Mutating an antibody Fv against an EfeO-type cupredoxin-like protein

The target is an EfeO-type cupredoxin-like domain-containing protein from a Gemmatimonadaceae bacterium: MSDTVRRAFSIFGIVSVSALVAWWFWPRPSLNLRVDLGGRGLIVDRWGNTTTLPETVFVKATGQVTRIRVVNNDTTFQTLGLFSAPATSVRNYRVERGTYAGFCSAHAASKTIVYVVK

The starting Fv, with heavy (HC) and light (LC) chains each numbered sequentially, is: VH: EVQLVESGGGLVQPGGSLRLSCVASGLTSGFYVDSWVRQAPGKGLEWVSAIFSNGGPTYYSDSVKGRFTISRDSSMNTLYLQMDSLRVEDTAVYFCARDPGTEYGNGYKITRAFDYWGQGTLVTVSS VL: QSVVTQPPSVSAAPGQKVTISCSGGSFDIEDNYVSWYQQLPGTAPKLLIYDNNKRPSGIPDRFSGSKSGTSATLDITGLQTGDEADYYCGTEGYYDIDSVFGGGTKLTVL

Structure prediction before any mutation:
């Protein structure tokens, strides 16, 4: 095996392992929220399936900080309690464990959403 | 200063109904949670039900779910507990209590700490 | 149902210290904030401690709270005869806004 080929194998192995380690430790959002046209609030799972955003949302904490992502596909500013996004934008939030309440533009009747982050 | 005053307790037969009221004075702006907490004679505290300040989501213990209904009047200054299908084990002093919450970003953090309590009203379910 | 456990009673002489424990049988304590309440005979409960170790205005510093793992404690130093009361810990329920109280601890000052 030539020295050039052995160096290429070593470099490829180091880069591949480093990429896997970086990917493994890359932060993932614990909750993905989406608002579609008409102010339709949704929760999106890791496979892309959606469910209607409930008035009380349980979020499993993944350490000291829980990451929340909001994708607003609607044409107006949307507020989902602590988390908001301008029209056609994405915003990311970090919260600690706790129970939080706020105004919800996607809940016409109650106008309130509660997040339980445990 | 927030003050809470319960009323509407009394003697009722099993299967009967009763409506408790809790009148709040000293306004709290923003989001807060009001709860009913009961205490059977010689026993500890038991959480019963909760409602957010704006008449939002309601919550019930399993022991009362489907029989009790928590609500507010249109002014939001009066908290109600409609108790239907009453049982002997519902005999207790009923307190209203408020968690005033803490501002946090664009919303409120709810600490589940009841800073304000009423004096309680006695409900006796007996033949 | 509730697995938040307190000793049923504790006692000590005036001027001494007592510690009241609050233990969860599951995840009720470690992942949640703990509060403590004093209930004097014939009165409503009064908040002593919130957020595990914080005192509301007007609560003297001889009342202190702490939490470690699945256990929380209320320490009362410099006991006075007026401290004779029932003491409850409270925490969040698993499902949401509901509260879970311990069974209560009767403090007797001898």

Every structure and every effect on binding described here is a computed prediction, not a measurement.

What happens when HC K109A in CDR-H3 is paired with LC Y95F in CDR-L3? The mutant is predicted to bind more weakly than the start. HC Ala109 still meets target Tyr100, though with much less side chain than lysine, and LC residue 95 loses its faint contact with target Phe58. Either change could be responsible.

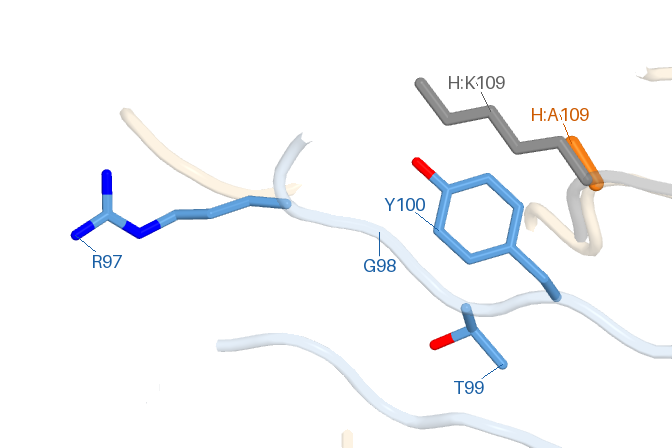
HC K109A beside target Arg97, Gly98, Thr99 and Tyr100, with the old side chain gray, the new one orange and the target blue. Here and below, any dashes link polar atoms that lie close in one sampled model; the text goes by what most predictions agree on, which may be fewer bonds.

How does HC Y108N, in CDR-H3, fare? The calculation disfavors it. Both residues form a backbone-to-backbone hydrogen bond with target Ala101, so the contacts leave the result unexplained. Perhaps the ring supports the loop's shape.

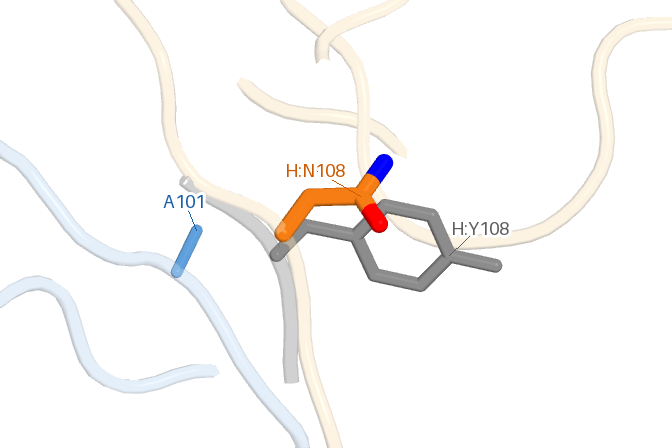
HC Y108N near target Ala101.

What about HC E103P in CDR-H3 with LC Y94D in CDR-L3? This mutant is predicted to bind more tightly, and both mutations enter the running best. HC residue 103 has no lasting target contact before or after. LC Tyr94 grazes target Phe58 and Lys118, and aspartate grazes only the lysine. Proline may stiffen its loop, but the pair shares the credit.

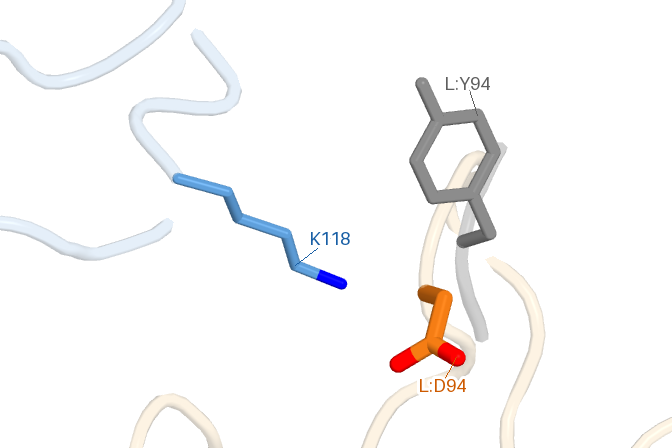
LC Y94D near target Lys118.

What does HC P57V do in CDR-H2? It weakens predicted binding. Proline rests against target Glu55, Thr112 and Val114, whereas valine only skims target Thr56, and HC Tyr59 stops packing against that threonine. The proline ring probably shapes the loop as well as supplying a contact surface.

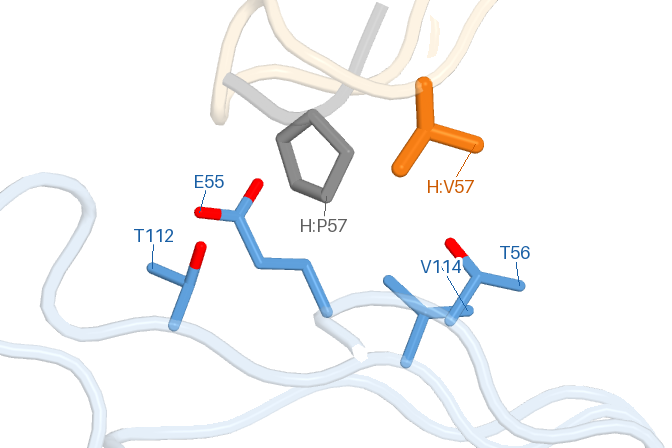
HC P57V among target Glu55, Thr56, Thr112 and Val114.

Does LC D31Q, in CDR-L1, make a difference? Predicted binding is about level, and the mutation is left behind. A salt bridge to target Arg97 gives way to a hydrogen bond and packing with the same residue, while HC Asn106 loses touch with target Leu82. A neutral polar partner seems to serve this arginine adequately.

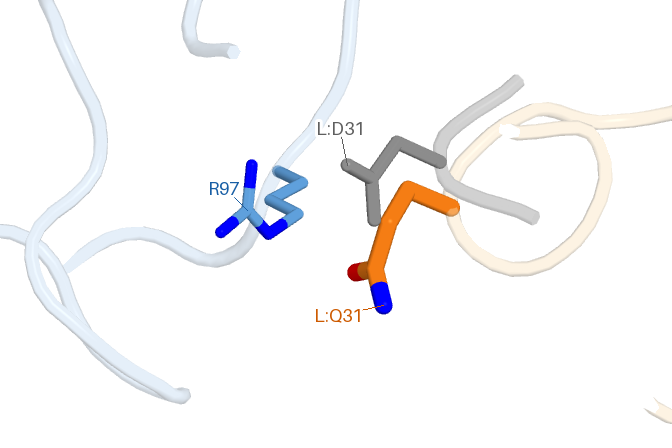
LC D31Q beside target Arg97.

And HC I110F, in CDR-H3? The calculation has no real preference, so isoleucine stays. Phenylalanine keeps the backbone hydrogen bond and packing with target Thr99 and reaches target Ala101, which HC Phe31 gives up. Although HC Asn106 also gains a hydrogen bond to target Ser84, the added contacts bring no net benefit.

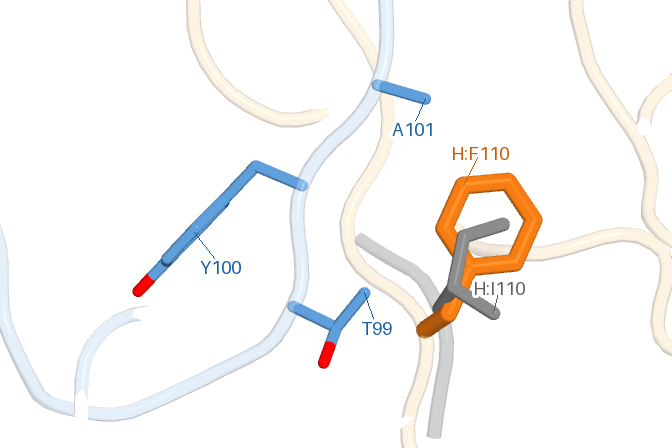
HC I110F alongside target Thr99, Tyr100 and Ala101.

What follows from LC G93Q and LC D96E together in CDR-L3? Weaker binding is predicted. The backbone of LC Gly93 hydrogen-bonds to target Lys118, which glutamine merely brushes, while LC residue 96 stays at the fringe of target Phe58. Glycine may permit a backbone shape that the bond needs, though its role is not isolated.

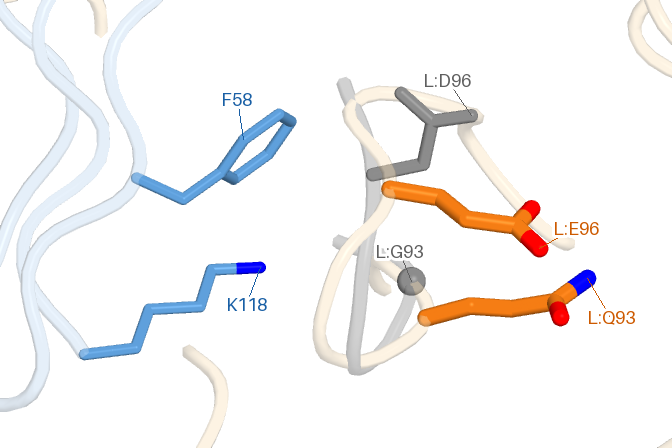
LC G93Q and LC D96E with target Phe58 and Lys118.

Where does LC D94L leave us? Predicted binding hardly moves, and aspartate is retained. Both side chains only graze target Lys118. A negative charge here therefore seems dispensable, which argues against charge attraction as the source of the earlier gain.

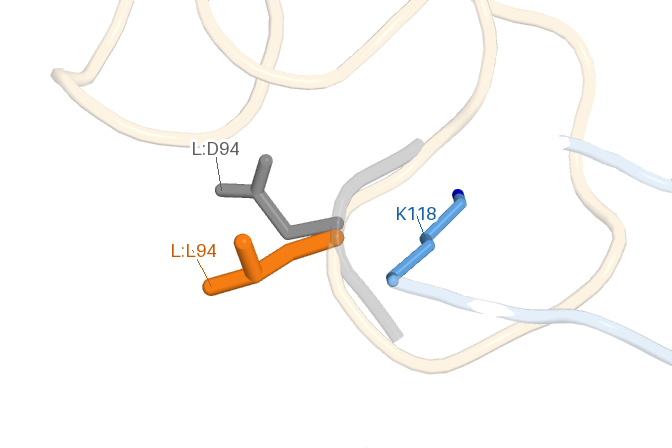
LC D94L near target Lys118.

Suppose HC K109V is combined with LC D94Y, which restores the starting tyrosine? The mutant is disfavored by the calculation. Valine still lies against target Tyr100, and LC residue 94 remains marginal to target Lys118. Both mutants that shorten HC Lys109 lose ground, hinting that its long chain suits the target's ring, but each carries a second mutation.

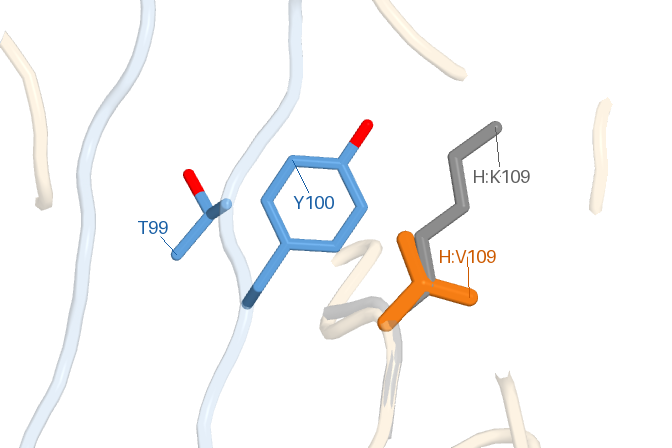
HC K109V next to target Thr99 and Tyr100.

What is the effect of HC Y104E in CDR-H3? It is predicted to bind more weakly. Tyrosine lies against target Leu82 and Tyr100, and glutamate keeps only the latter. A charged carboxylate is probably a poor substitute for a ring on this hydrophobic patch.

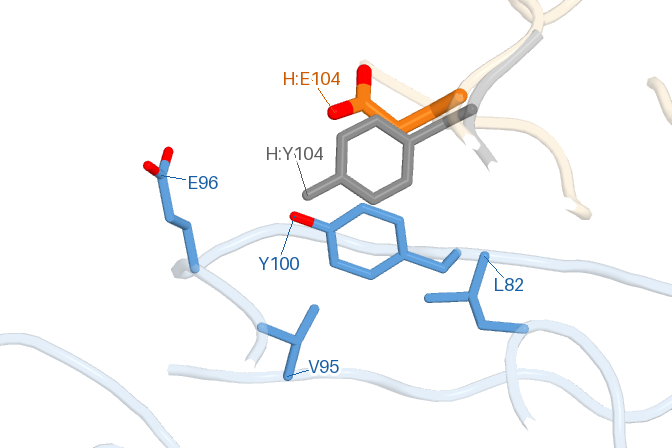
HC Y104E with target Leu82, Val95, Glu96 and Tyr100.

How about LC I97T, in CDR-L3? Predicted binding weakens. Isoleucine sits against target Val116, but threonine contacts target Phe58 instead. LC Asp96 moves against target Phe58, Val116 and Lys118, and LC Gly93 loses its hydrogen bond. The smaller, polar residue apparently lets the loop settle less favorably.

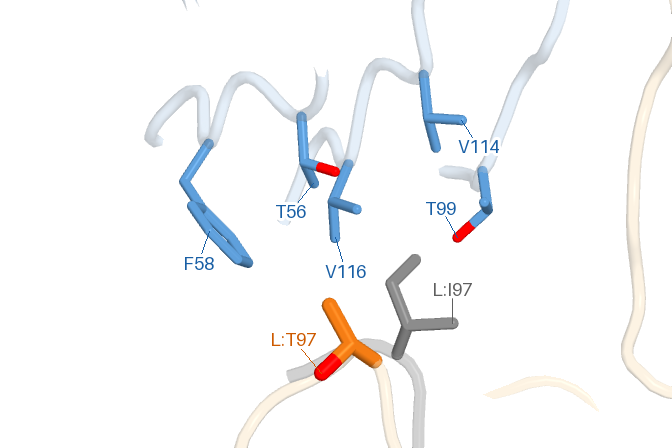
LC I97T among target Thr56, Phe58, Thr99, Val114 and Val116.

What comes of HC R112Y in CDR-H3? The calculation rates it about even, and arginine remains. Tyrosine preserves the hydrogen bond to target Thr99, lies against that residue, and removes a positive charge near target Lys118. That like-charge pairing seems to cost little.

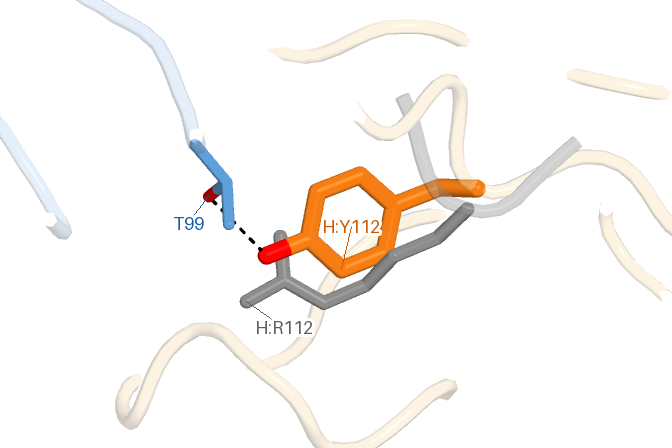
HC R112Y beside target Thr99.

What if HC F52N in CDR-H2 accompanies LC G93A in CDR-L3? The mutant is predicted to bind far more weakly. Phenylalanine covers target Ala101 and Val114, while asparagine just reaches target Thr112. Neighboring HC Phe31 and Pro57 shed contacts too, and LC Ala93 lacks glycine's hydrogen bond to target Lys118. Damage at both sites plausibly adds up, despite a hydrogen bond gained between LC Glu92 and target Thr99.

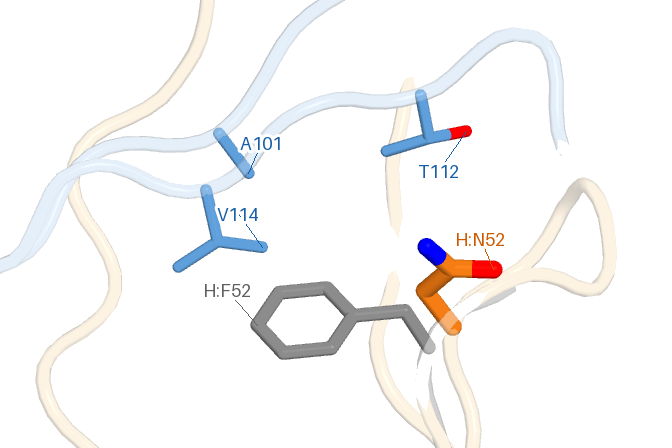
HC F52N with target Ala101, Thr112 and Val114.

What does LC I97F bring to CDR-L3? It is favored by the calculation and joins the running best. Isoleucine's contact with target Val116 is replaced by light touches on target Phe58, Thr99, Val114 and Val116. The ring may span this largely hydrophobic surface better, although such faint contacts explain the gain only in part.

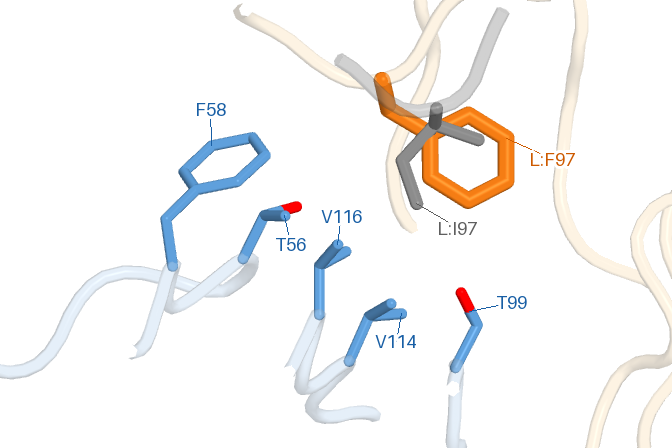
LC I97F among target Thr56, Phe58, Thr99, Val114 and Val116.

How do HC Y108T in CDR-H3 and LC E92M in CDR-L3 fare together? Predicted binding falls sharply. Threonine keeps the backbone bond to target Ala101, but methionine forfeits glutamate's salt bridge to target Lys118, and the bridge from LC Asp31 to target Arg97 disappears too. The lost charge pairs are plausible causes, yet replacing HC Tyr108 was already costly on its own.

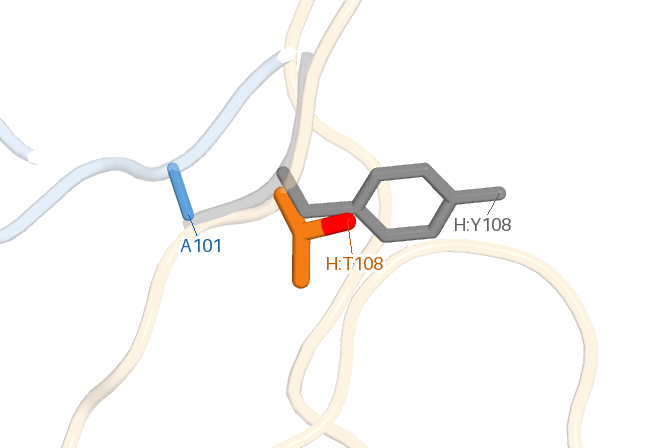
HC Y108T near target Ala101.

And HC Y104F in CDR-H3 with LC D98L in CDR-L3? The calculation disfavors the pair. Phenylalanine still meets target Leu82 and Tyr100, LC residue 98 has no persistent target contact in either form, and HC Arg112 stops packing against target Thr99. These contacts cannot tell us whether the missing hydroxyl or the missing charge matters.

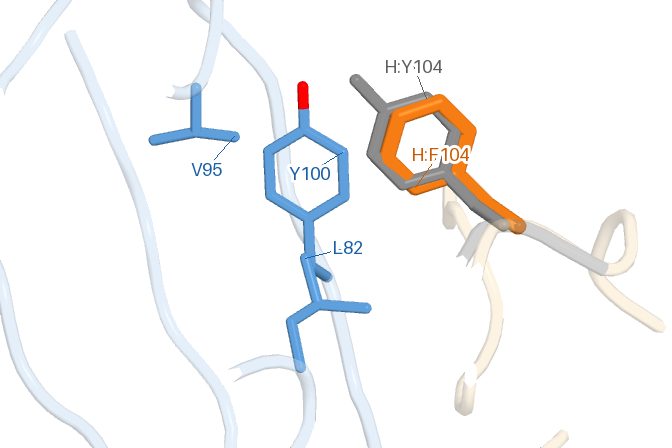
HC Y104F with target Leu82, Val95 and Tyr100.

What happens with LC F97M in CDR-L3? Predicted binding is essentially unchanged, so phenylalanine stays. Methionine nestles against target Thr99 and Val116 in place of the ring's light, scattered contacts. Taken with the isoleucine and threonine results, this suggests that hydrophobic reach matters more than aromaticity.

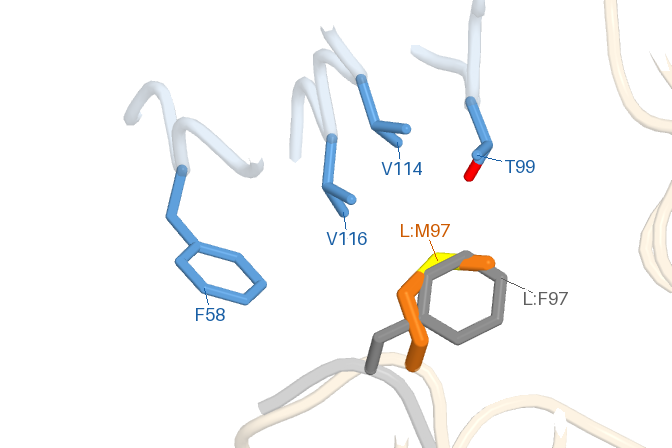
LC F97M with target Phe58, Thr99, Val114 and Val116.

The best design overall carries HC E103P, LC Y94D and LC I97F, and is predicted to bind far more tightly than the start, with a confidently modelled interface: VH: EVQLVESGGGLVQPGGSLRLSCVASGLTSGFYVDSWVRQAPGKGLEWVSAIFSNGGPTYYSDSVKGRFTISRDSSMNTLYLQMDSLRVEDTAVYFCARDPGTPYGNGYKITRAFDYWGQGTLVTVSS VL: QSVVTQPPSVSAAPGQKVTISCSGGSFDIEDNYVSWYQQLPGTAPKLLIYDNNKRPSGIPDRFSGSKSGTSATLDITGLQTGDEADYYCGTEGDYDFDSVFGGGTKLTVL

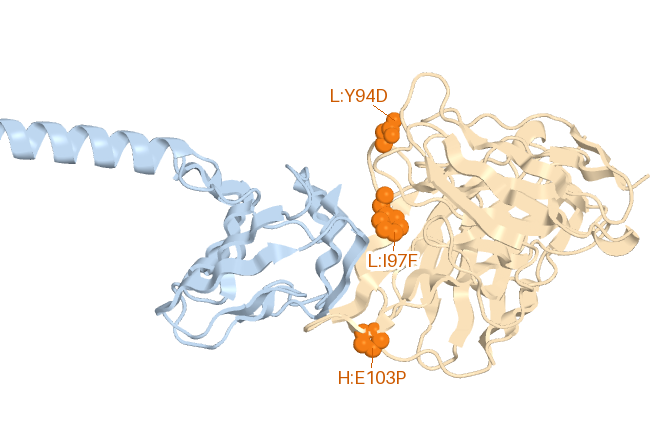
The final complex, with the target pale blue, the binder pale orange and side chains that differ from the start as orange spheres.

So what does this target want from a binder? The predictions favor CDR-H3 pairing its backbone with the target strand at Thr99 and Ala101, through HC Ile110 and Tyr108, with phenylalanine tolerated at HC 110. Around that pairing they favor rings: HC Tyr104 against target Leu82 and Tyr100, and HC Phe31, Phe52 and Pro57 across target Ala101, Thr112 and Val114. HC Tyr59 hydrogen-bonds to target Thr56, and HC Lys109 lays its long chain against target Tyr100.

On the light chain, they favor phenylalanine or methionine at LC 97, near target Val116. Target Lys118 is held by LC Asn32, Glu92 and the backbone of Gly93, though the case for the last two rests on double mutants. Aspartate or glutamine at LC 31 suits target Arg97, and arginine or tyrosine at HC 112 suits target Thr99.

The predictions argue against smaller polar or charged residues at HC 104, HC 108 and LC 97, against valine at HC 57 and, less certainly, against shortening HC Lys109 or replacing HC Phe52. Extra contacts alone are no assurance of tighter predicted binding.